# Antibody Fv variants against a Bacillales spore coat protein

Target, a spore coat protein from Bacillales or one domain of it: MMEPISTKELDYVTDSMSNEDLIIKQCAVLAASTQQNATHSLCMDIINVHNHHYNTLMQTLHQHVPMAPTQNYN

Starting Fv: VH: QVQLVQSGAEVKKPGASVKVSCKASGYTFTEHSIHWVRQAPGQGLEWMGWIYPELGLTNYAQKVQGRVTMTADTSTSTAYMDLRSLRSDDTAVYYCARQLGYKGLTVWGQGTTVTVSS VL: DIVMTQTPLSLSVTPGQPASISCKSSQSLLDEGVGNLLYWYLQKPGQPPQLLIYEASNRASGVPDRFSGSGSGTDFTLKISRVEAEDVGIYYCMQGLQTPFTFGQGTKVEIK

The site runs from a target helix carrying A28 and A32, through a loop at T34 to Q36, into a helix spanning N37 to N51. Binder residues take the prefix H: (heavy) or L: (light), and unprefixed residues belong to the target. Numbering is sequential along each chain, with no antibody scheme. All structures and effects on binding here are computed, and none has been measured.

## CDR-L3 and CDR-H2

The starting Fv is the current lead until a mutant improves on it. With L:T99L, in CDR-L3, predicted affinity falls. The threonine hydrogen-bonds through its backbone to Q35 in the target loop. Leucine has the same backbone groups, and the mutant has no reliable pose, so the contacts leave the loss unexplained.

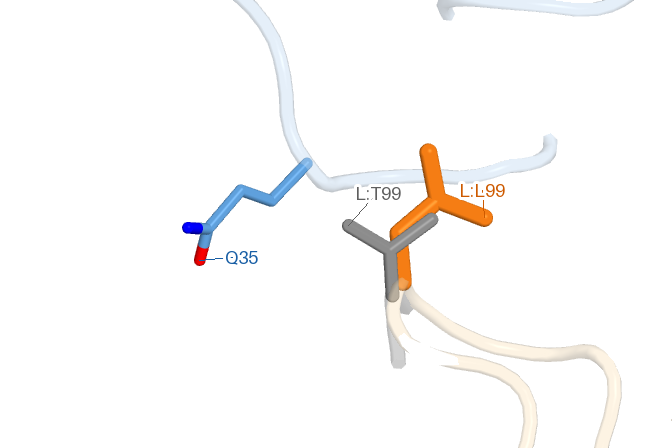
L:T99L beside Q35, with the old side chain gray, the new one orange and the target's residues blue. In every panel, a dashed line is a polar contact in that particular model; the text follows the consensus of the predictions, so the two can differ.

Pairing H:Y52R with L:F101L lowers predicted affinity. H:Y52, in CDR-H2, lies against M44 and I47 and hydrogen-bonds to N48, while L:F101, in CDR-L3, rests on N37. A charge may suit the hydrophobic M44 and I47 poorly, but the complex is uncertain and either mutation could be responsible.

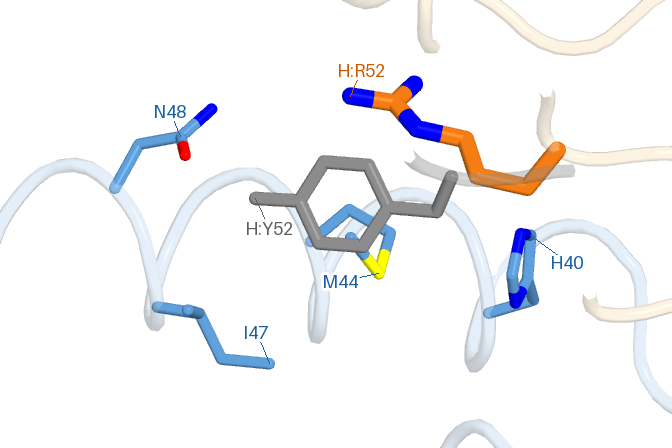
H:Y52R with H40, M44, I47 and N48.

H:Y52F leaves predicted affinity about the same, and the current lead stays. Phenylalanine keeps the packing against M44 and I47 but lacks the hydroxyl that bonds to N48, which suggests that this bond adds little.

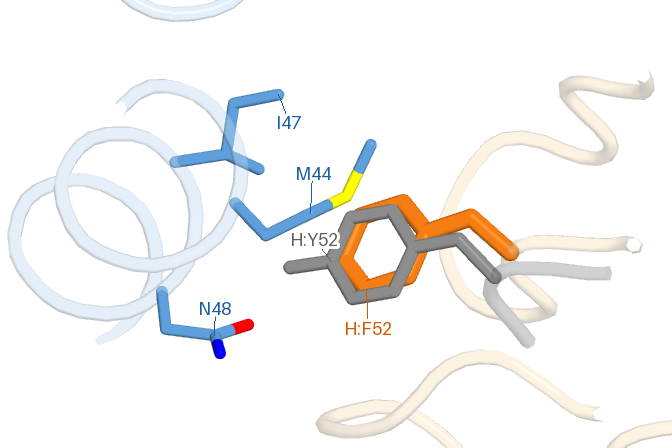
H:Y52F with M44, I47 and N48.

## CDR-H3 and the light chain around Q35 to S41

For H:Y102R, predicted affinity falls. This CDR-H3 tyrosine covers A38 and S41 and hydrogen-bonds to the A38 backbone. Arginine cannot be placed with confidence, and its charged tip is plausibly a poor match for these small, uncharged residues.

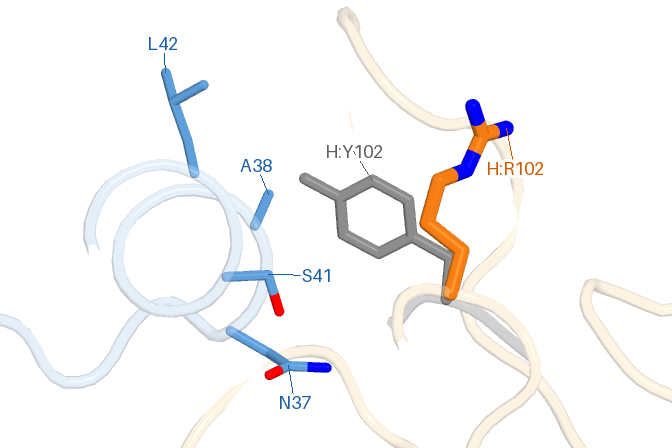
H:Y102R laid onto the earlier design's pose, with N37, A38, S41 and L42.

The double mutant H:Q99Y with L:D31I loses predicted affinity. H:Q99, in CDR-H3, hydrogen-bonds to N37 and S41, whereas L:D31, in CDR-L1, only grazes A38. A bulky ring may be unable to replace the amide's bonds, though no dependable structure shows this and the mutations are not separated.

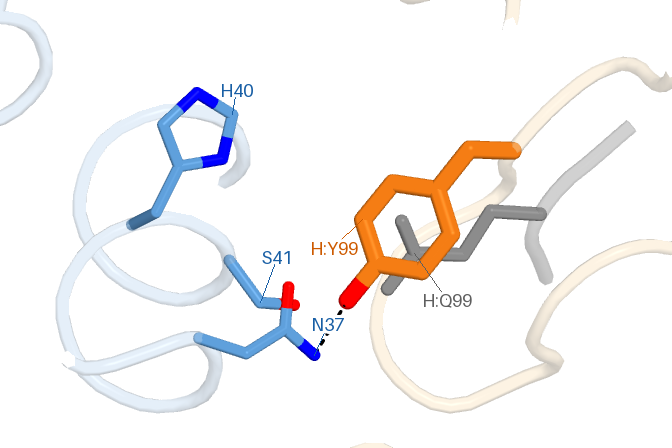
H:Q99Y with N37, H40 and S41.

L:T99P brings a fall in predicted affinity. Proline has no backbone NH and restricts the shape of a loop, so it could disturb the main-chain pairing that threonine makes with Q35. The modelled binding mode is too uncertain to confirm that.

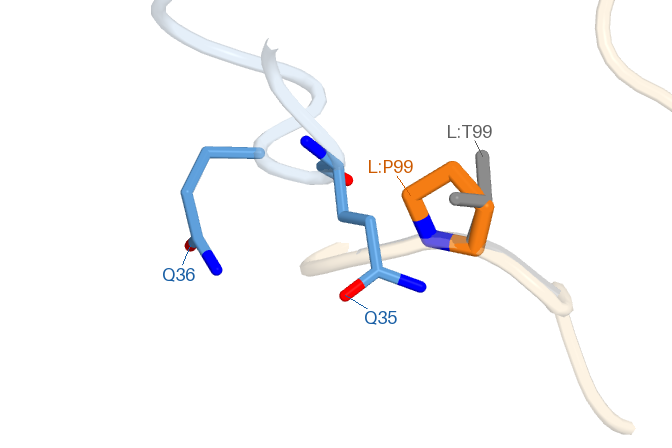
L:T99P superposed on the earlier design's pose, with Q35 and Q36.

When H:Y102K and L:D31L come together, predicted affinity drops. They replace the ring over A38 and S41 and the aspartate at the edge of A38, and no clear pose results. This fits the idea that H:102 disfavors positive charge, although L:D31L may contribute.

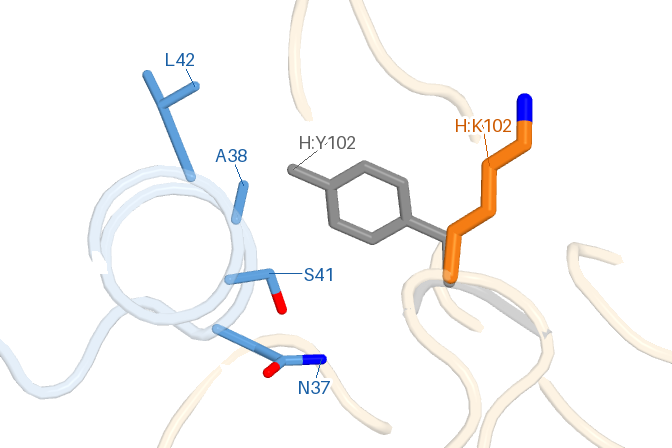
H:Y102K laid onto the earlier design's pose, with N37, A38, S41 and L42.

## CDR-H1 and CDR-L1

H:S33G, in CDR-H1, lowers predicted affinity. Serine makes only glancing contact with H40 and M44. Glycine removes even that and may loosen the loop, but the mutant's own contacts are unresolved.

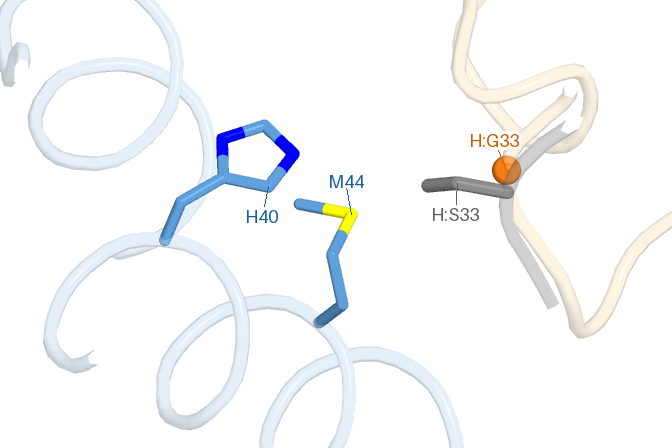
H:S33G with H40 and M44.

With L:D31M alone, predicted affinity falls. The aspartate's marginal contact with A38 does not explain why, and the methionine mutant has no trustworthy pose. The result does suggest that the hydrophobic replacements at L:31 could have contributed to the earlier losses.

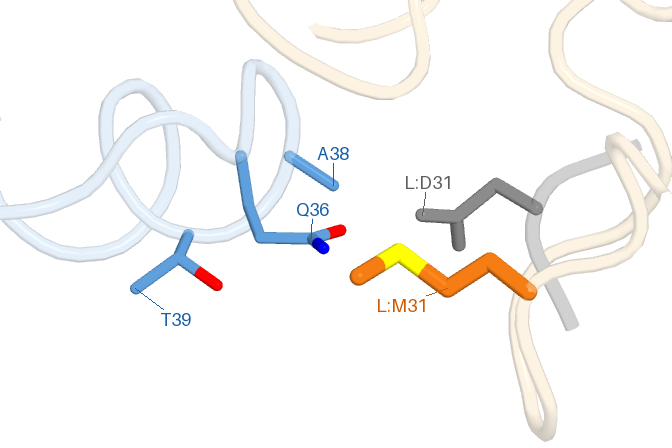
L:D31M with Q36, A38 and T39.

H:S33D raises predicted affinity, and this mutant becomes the current lead. Where serine hardly reached the target, aspartate hydrogen-bonds to H40 and packs against both H40 and M44. A carboxylate is a good acceptor for a histidine NH, which probably accounts for the gain. In CDR-H2, H:L57 also picks up contact with A32.

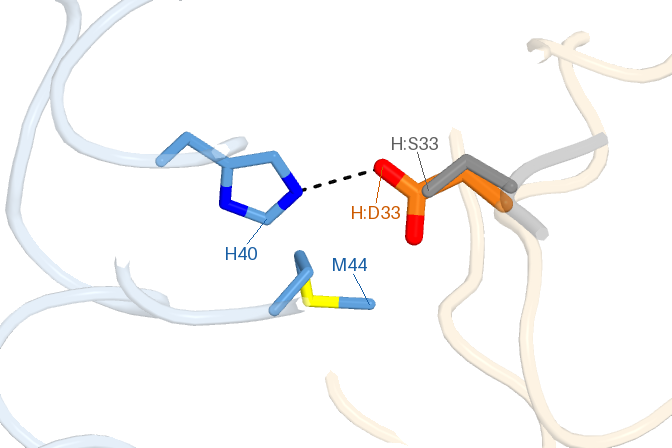
H:S33D with H40 and M44.

## CDR-H2 and CDR-L3 around Q35, H40 and M44

Adding H:Y52V and L:T99H makes predicted affinity rise, and both pass into the current lead. Valine still touches M44 but gives up tyrosine's contacts with I47 and N48. Histidine keeps the main-chain bond to Q35 and adds packing against Q35 and H40. Elsewhere, H:N59 gains a hydrogen bond to Q35, and H:Q99 recovers the one to S41 seen in the starting Fv. This comparison cannot divide the credit between the mutations.

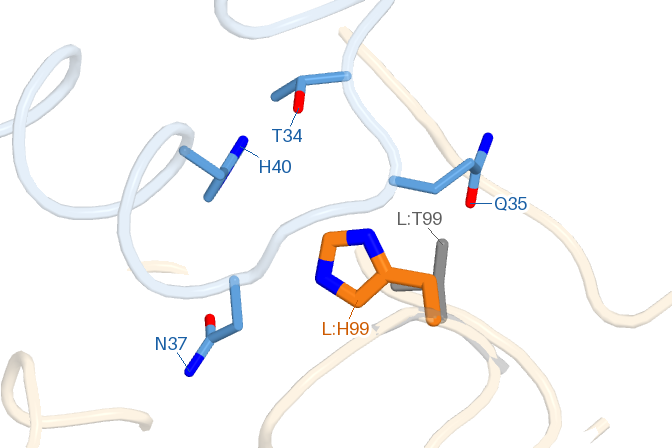
L:T99H with T34, Q35, N37 and H40.

On the reversion L:H99T, predicted affinity falls, so histidine stays. Threonine bonds to Q35 through its backbone, but the packing against Q35 and H40 disappears, as does the bond from H:N59. Histidine therefore helps when H:V52 is present. Since leucine and proline fared poorly here earlier, a flat, polar ring seems to matter more than bulk alone.

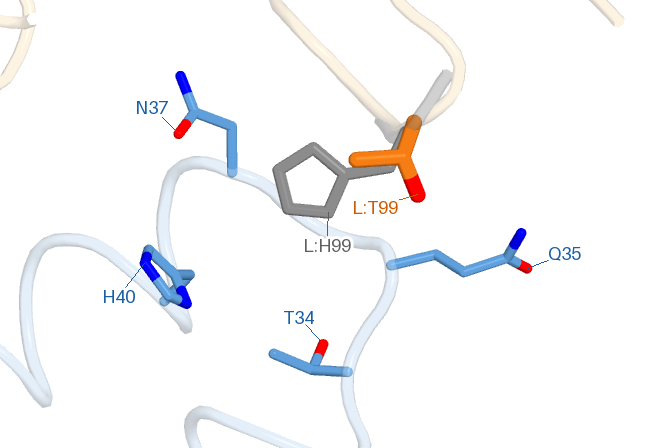
L:H99T with T34, Q35, N37 and H40.

## Along the helix from N37 to D45

H:G101F, in CDR-H3, leaves predicted affinity essentially level and is not carried forward. Glycine just brushes S41, while phenylalanine lies against S41 and D45. The added contact may bring little because it sets a nonpolar ring against polar side chains.

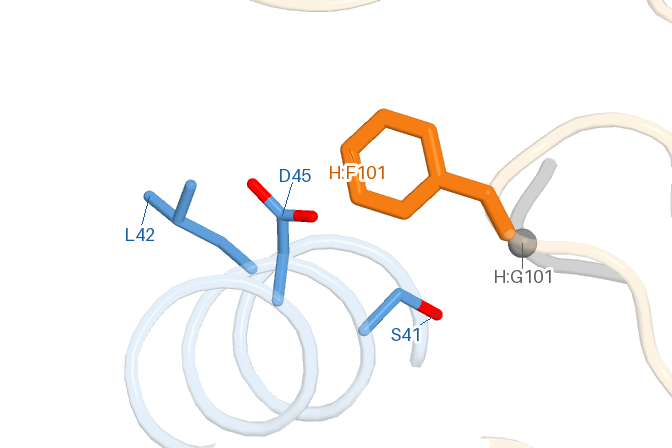
H:G101F with S41, L42 and D45.

With L:L37I, in CDR-L1, predicted affinity falls sharply. Leucine touches A38 only lightly, and isoleucine has no consistent contact with the target. The hydrogen bonds from H:N59 to Q35 and from H:Q99 to S41 are lost too, so branching nearer the backbone may shift the neighboring loops or the seating of the Fv.

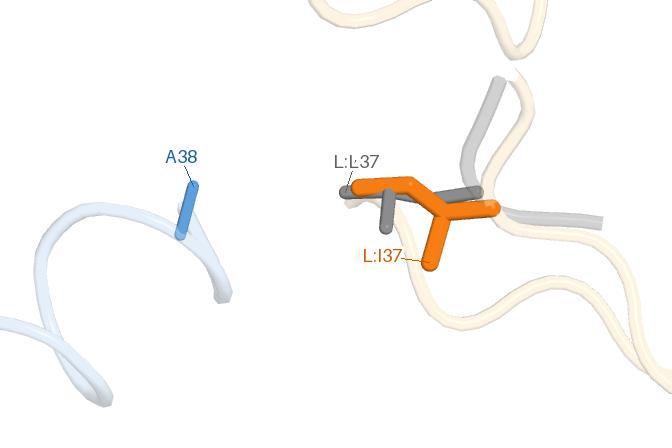
L:L37I with A38.

L:G96L causes a large drop in predicted affinity. This CDR-L3 glycine hydrogen-bonds to N37 through its backbone. No convincing complex emerges with leucine, perhaps because there is no room for a side chain or because the loop needs glycine's backbone freedom.

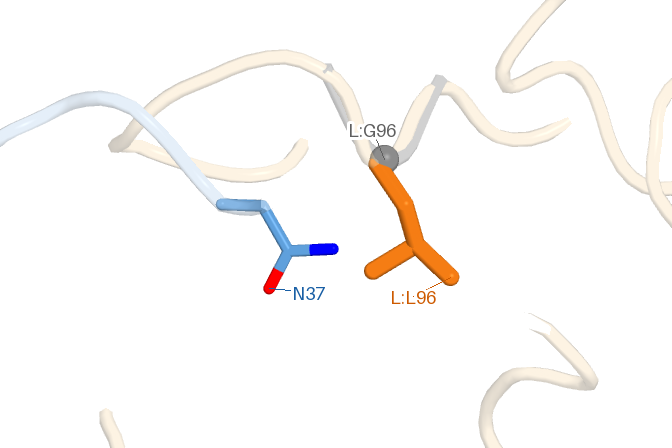
L:G96L with N37.

Combining H:D33Y and H:N59Y sends predicted affinity steeply down. In the current lead, H:D33 hydrogen-bonds to H40, and H:N59, in CDR-H2, to Q35. Large rings could break these bonds and crowd the interface, but their placement is unknown and neither can be blamed alone.

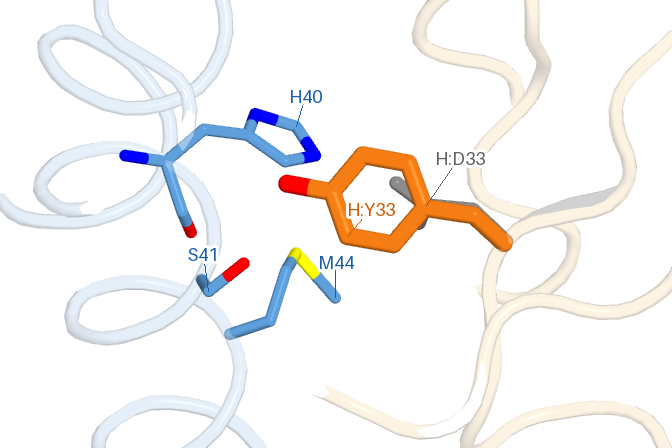
H:D33Y superposed on the earlier design's pose, with H40, S41 and M44.

## Heavy-chain contacts at A38 and N51

With H:Y102L, predicted affinity rises, and the mutation joins the current lead. Leucine keeps the packing against A38 and S41 without tyrosine's bond to the A38 backbone. Taken with the arginine and lysine mutants, this suggests that compact, nonpolar cover is worth more here than the hydrogen bond.

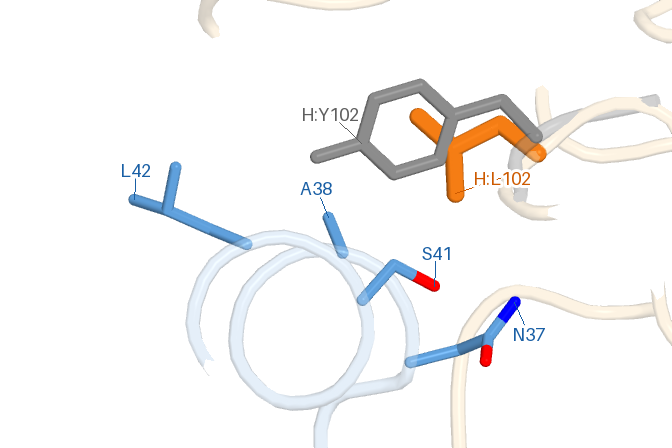
H:Y102L with N37, A38, S41 and L42.

H:E54L, in CDR-H2, lifts predicted affinity and is kept. The glutamate hydrogen-bonds to N51 in the starting Fv but scarcely reaches it in the current lead. Leucine packs against N51, probably replacing a poorly partnered charge with a closer fit.

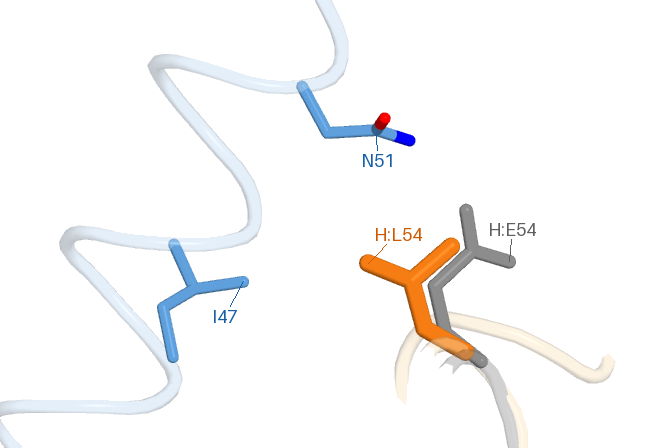
H:E54L with I47 and N51.

## The whole interface

The best design carries H:S33D, H:Y52V, H:E54L, H:Y102L and L:T99H. Its predicted affinity is far above that of the starting Fv, and its interface is modelled with confidence.

Final Fv: VH: QVQLVQSGAEVKKPGASVKVSCKASGYTFTEHDIHWVRQAPGQGLEWMGWIVPLLGLTNYAQKVQGRVTMTADTSTSTAYMDLRSLRSDDTAVYYCARQLGLKGLTVWGQGTTVTVSS VL: DIVMTQTPLSLSVTPGQPASISCKSSQSLLDEGVGNLLYWYLQKPGQPPQLLIYEASNRASGVPDRFSGSGSGTDFTLKISRVEAEDVGIYYCMQGLQHPFTFGQGTKVEIK

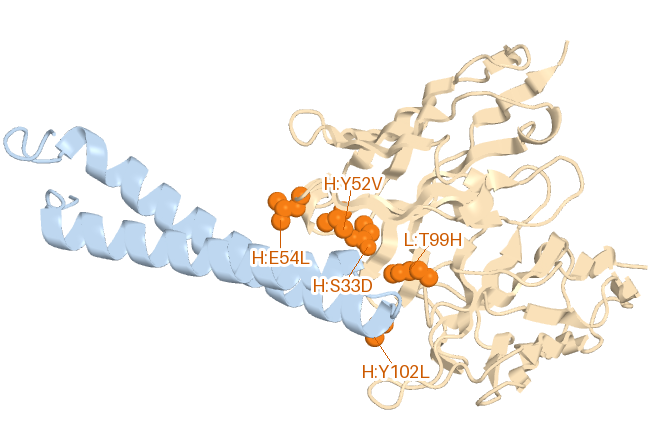
The final complex, with the target pale blue, the binder pale orange and the side chains that differ from the start as orange spheres.

The predictions favor a polar grip on Q35 to H40. The backbones of L:G96 and L:L97 bond to N37, as does H:Q99, while L:F101 packs against it and L:Q98 bonds to Q36. H40 is best served by a short acceptor, aspartate, at H:33 and by histidine at L:99, alongside the ring of H:W50.

Along the helices, they favor medium-sized aliphatic side chains: leucine at H:102, which ends up against N37 and S41, and leucine at H:54 against N51. H:V52, H:L55 and H:L57 cover M44, I47 and the A28 and A32 pair respectively, and the H:E31 backbone bonds to N48, though their separate contributions are not established.

The predictions argue against positive charge at H:102, glycine at H:33, leucine or proline at L:99, and hydrophobic replacements for L:D31. Arginine at H:52 and tyrosine at H:33, H:59 or H:99 are suspect, but only from double mutants. L:G96 and L:L37 are best left alone, since the mutations tried there cost a great deal of predicted affinity even though neither residue offers the target much side-chain contact.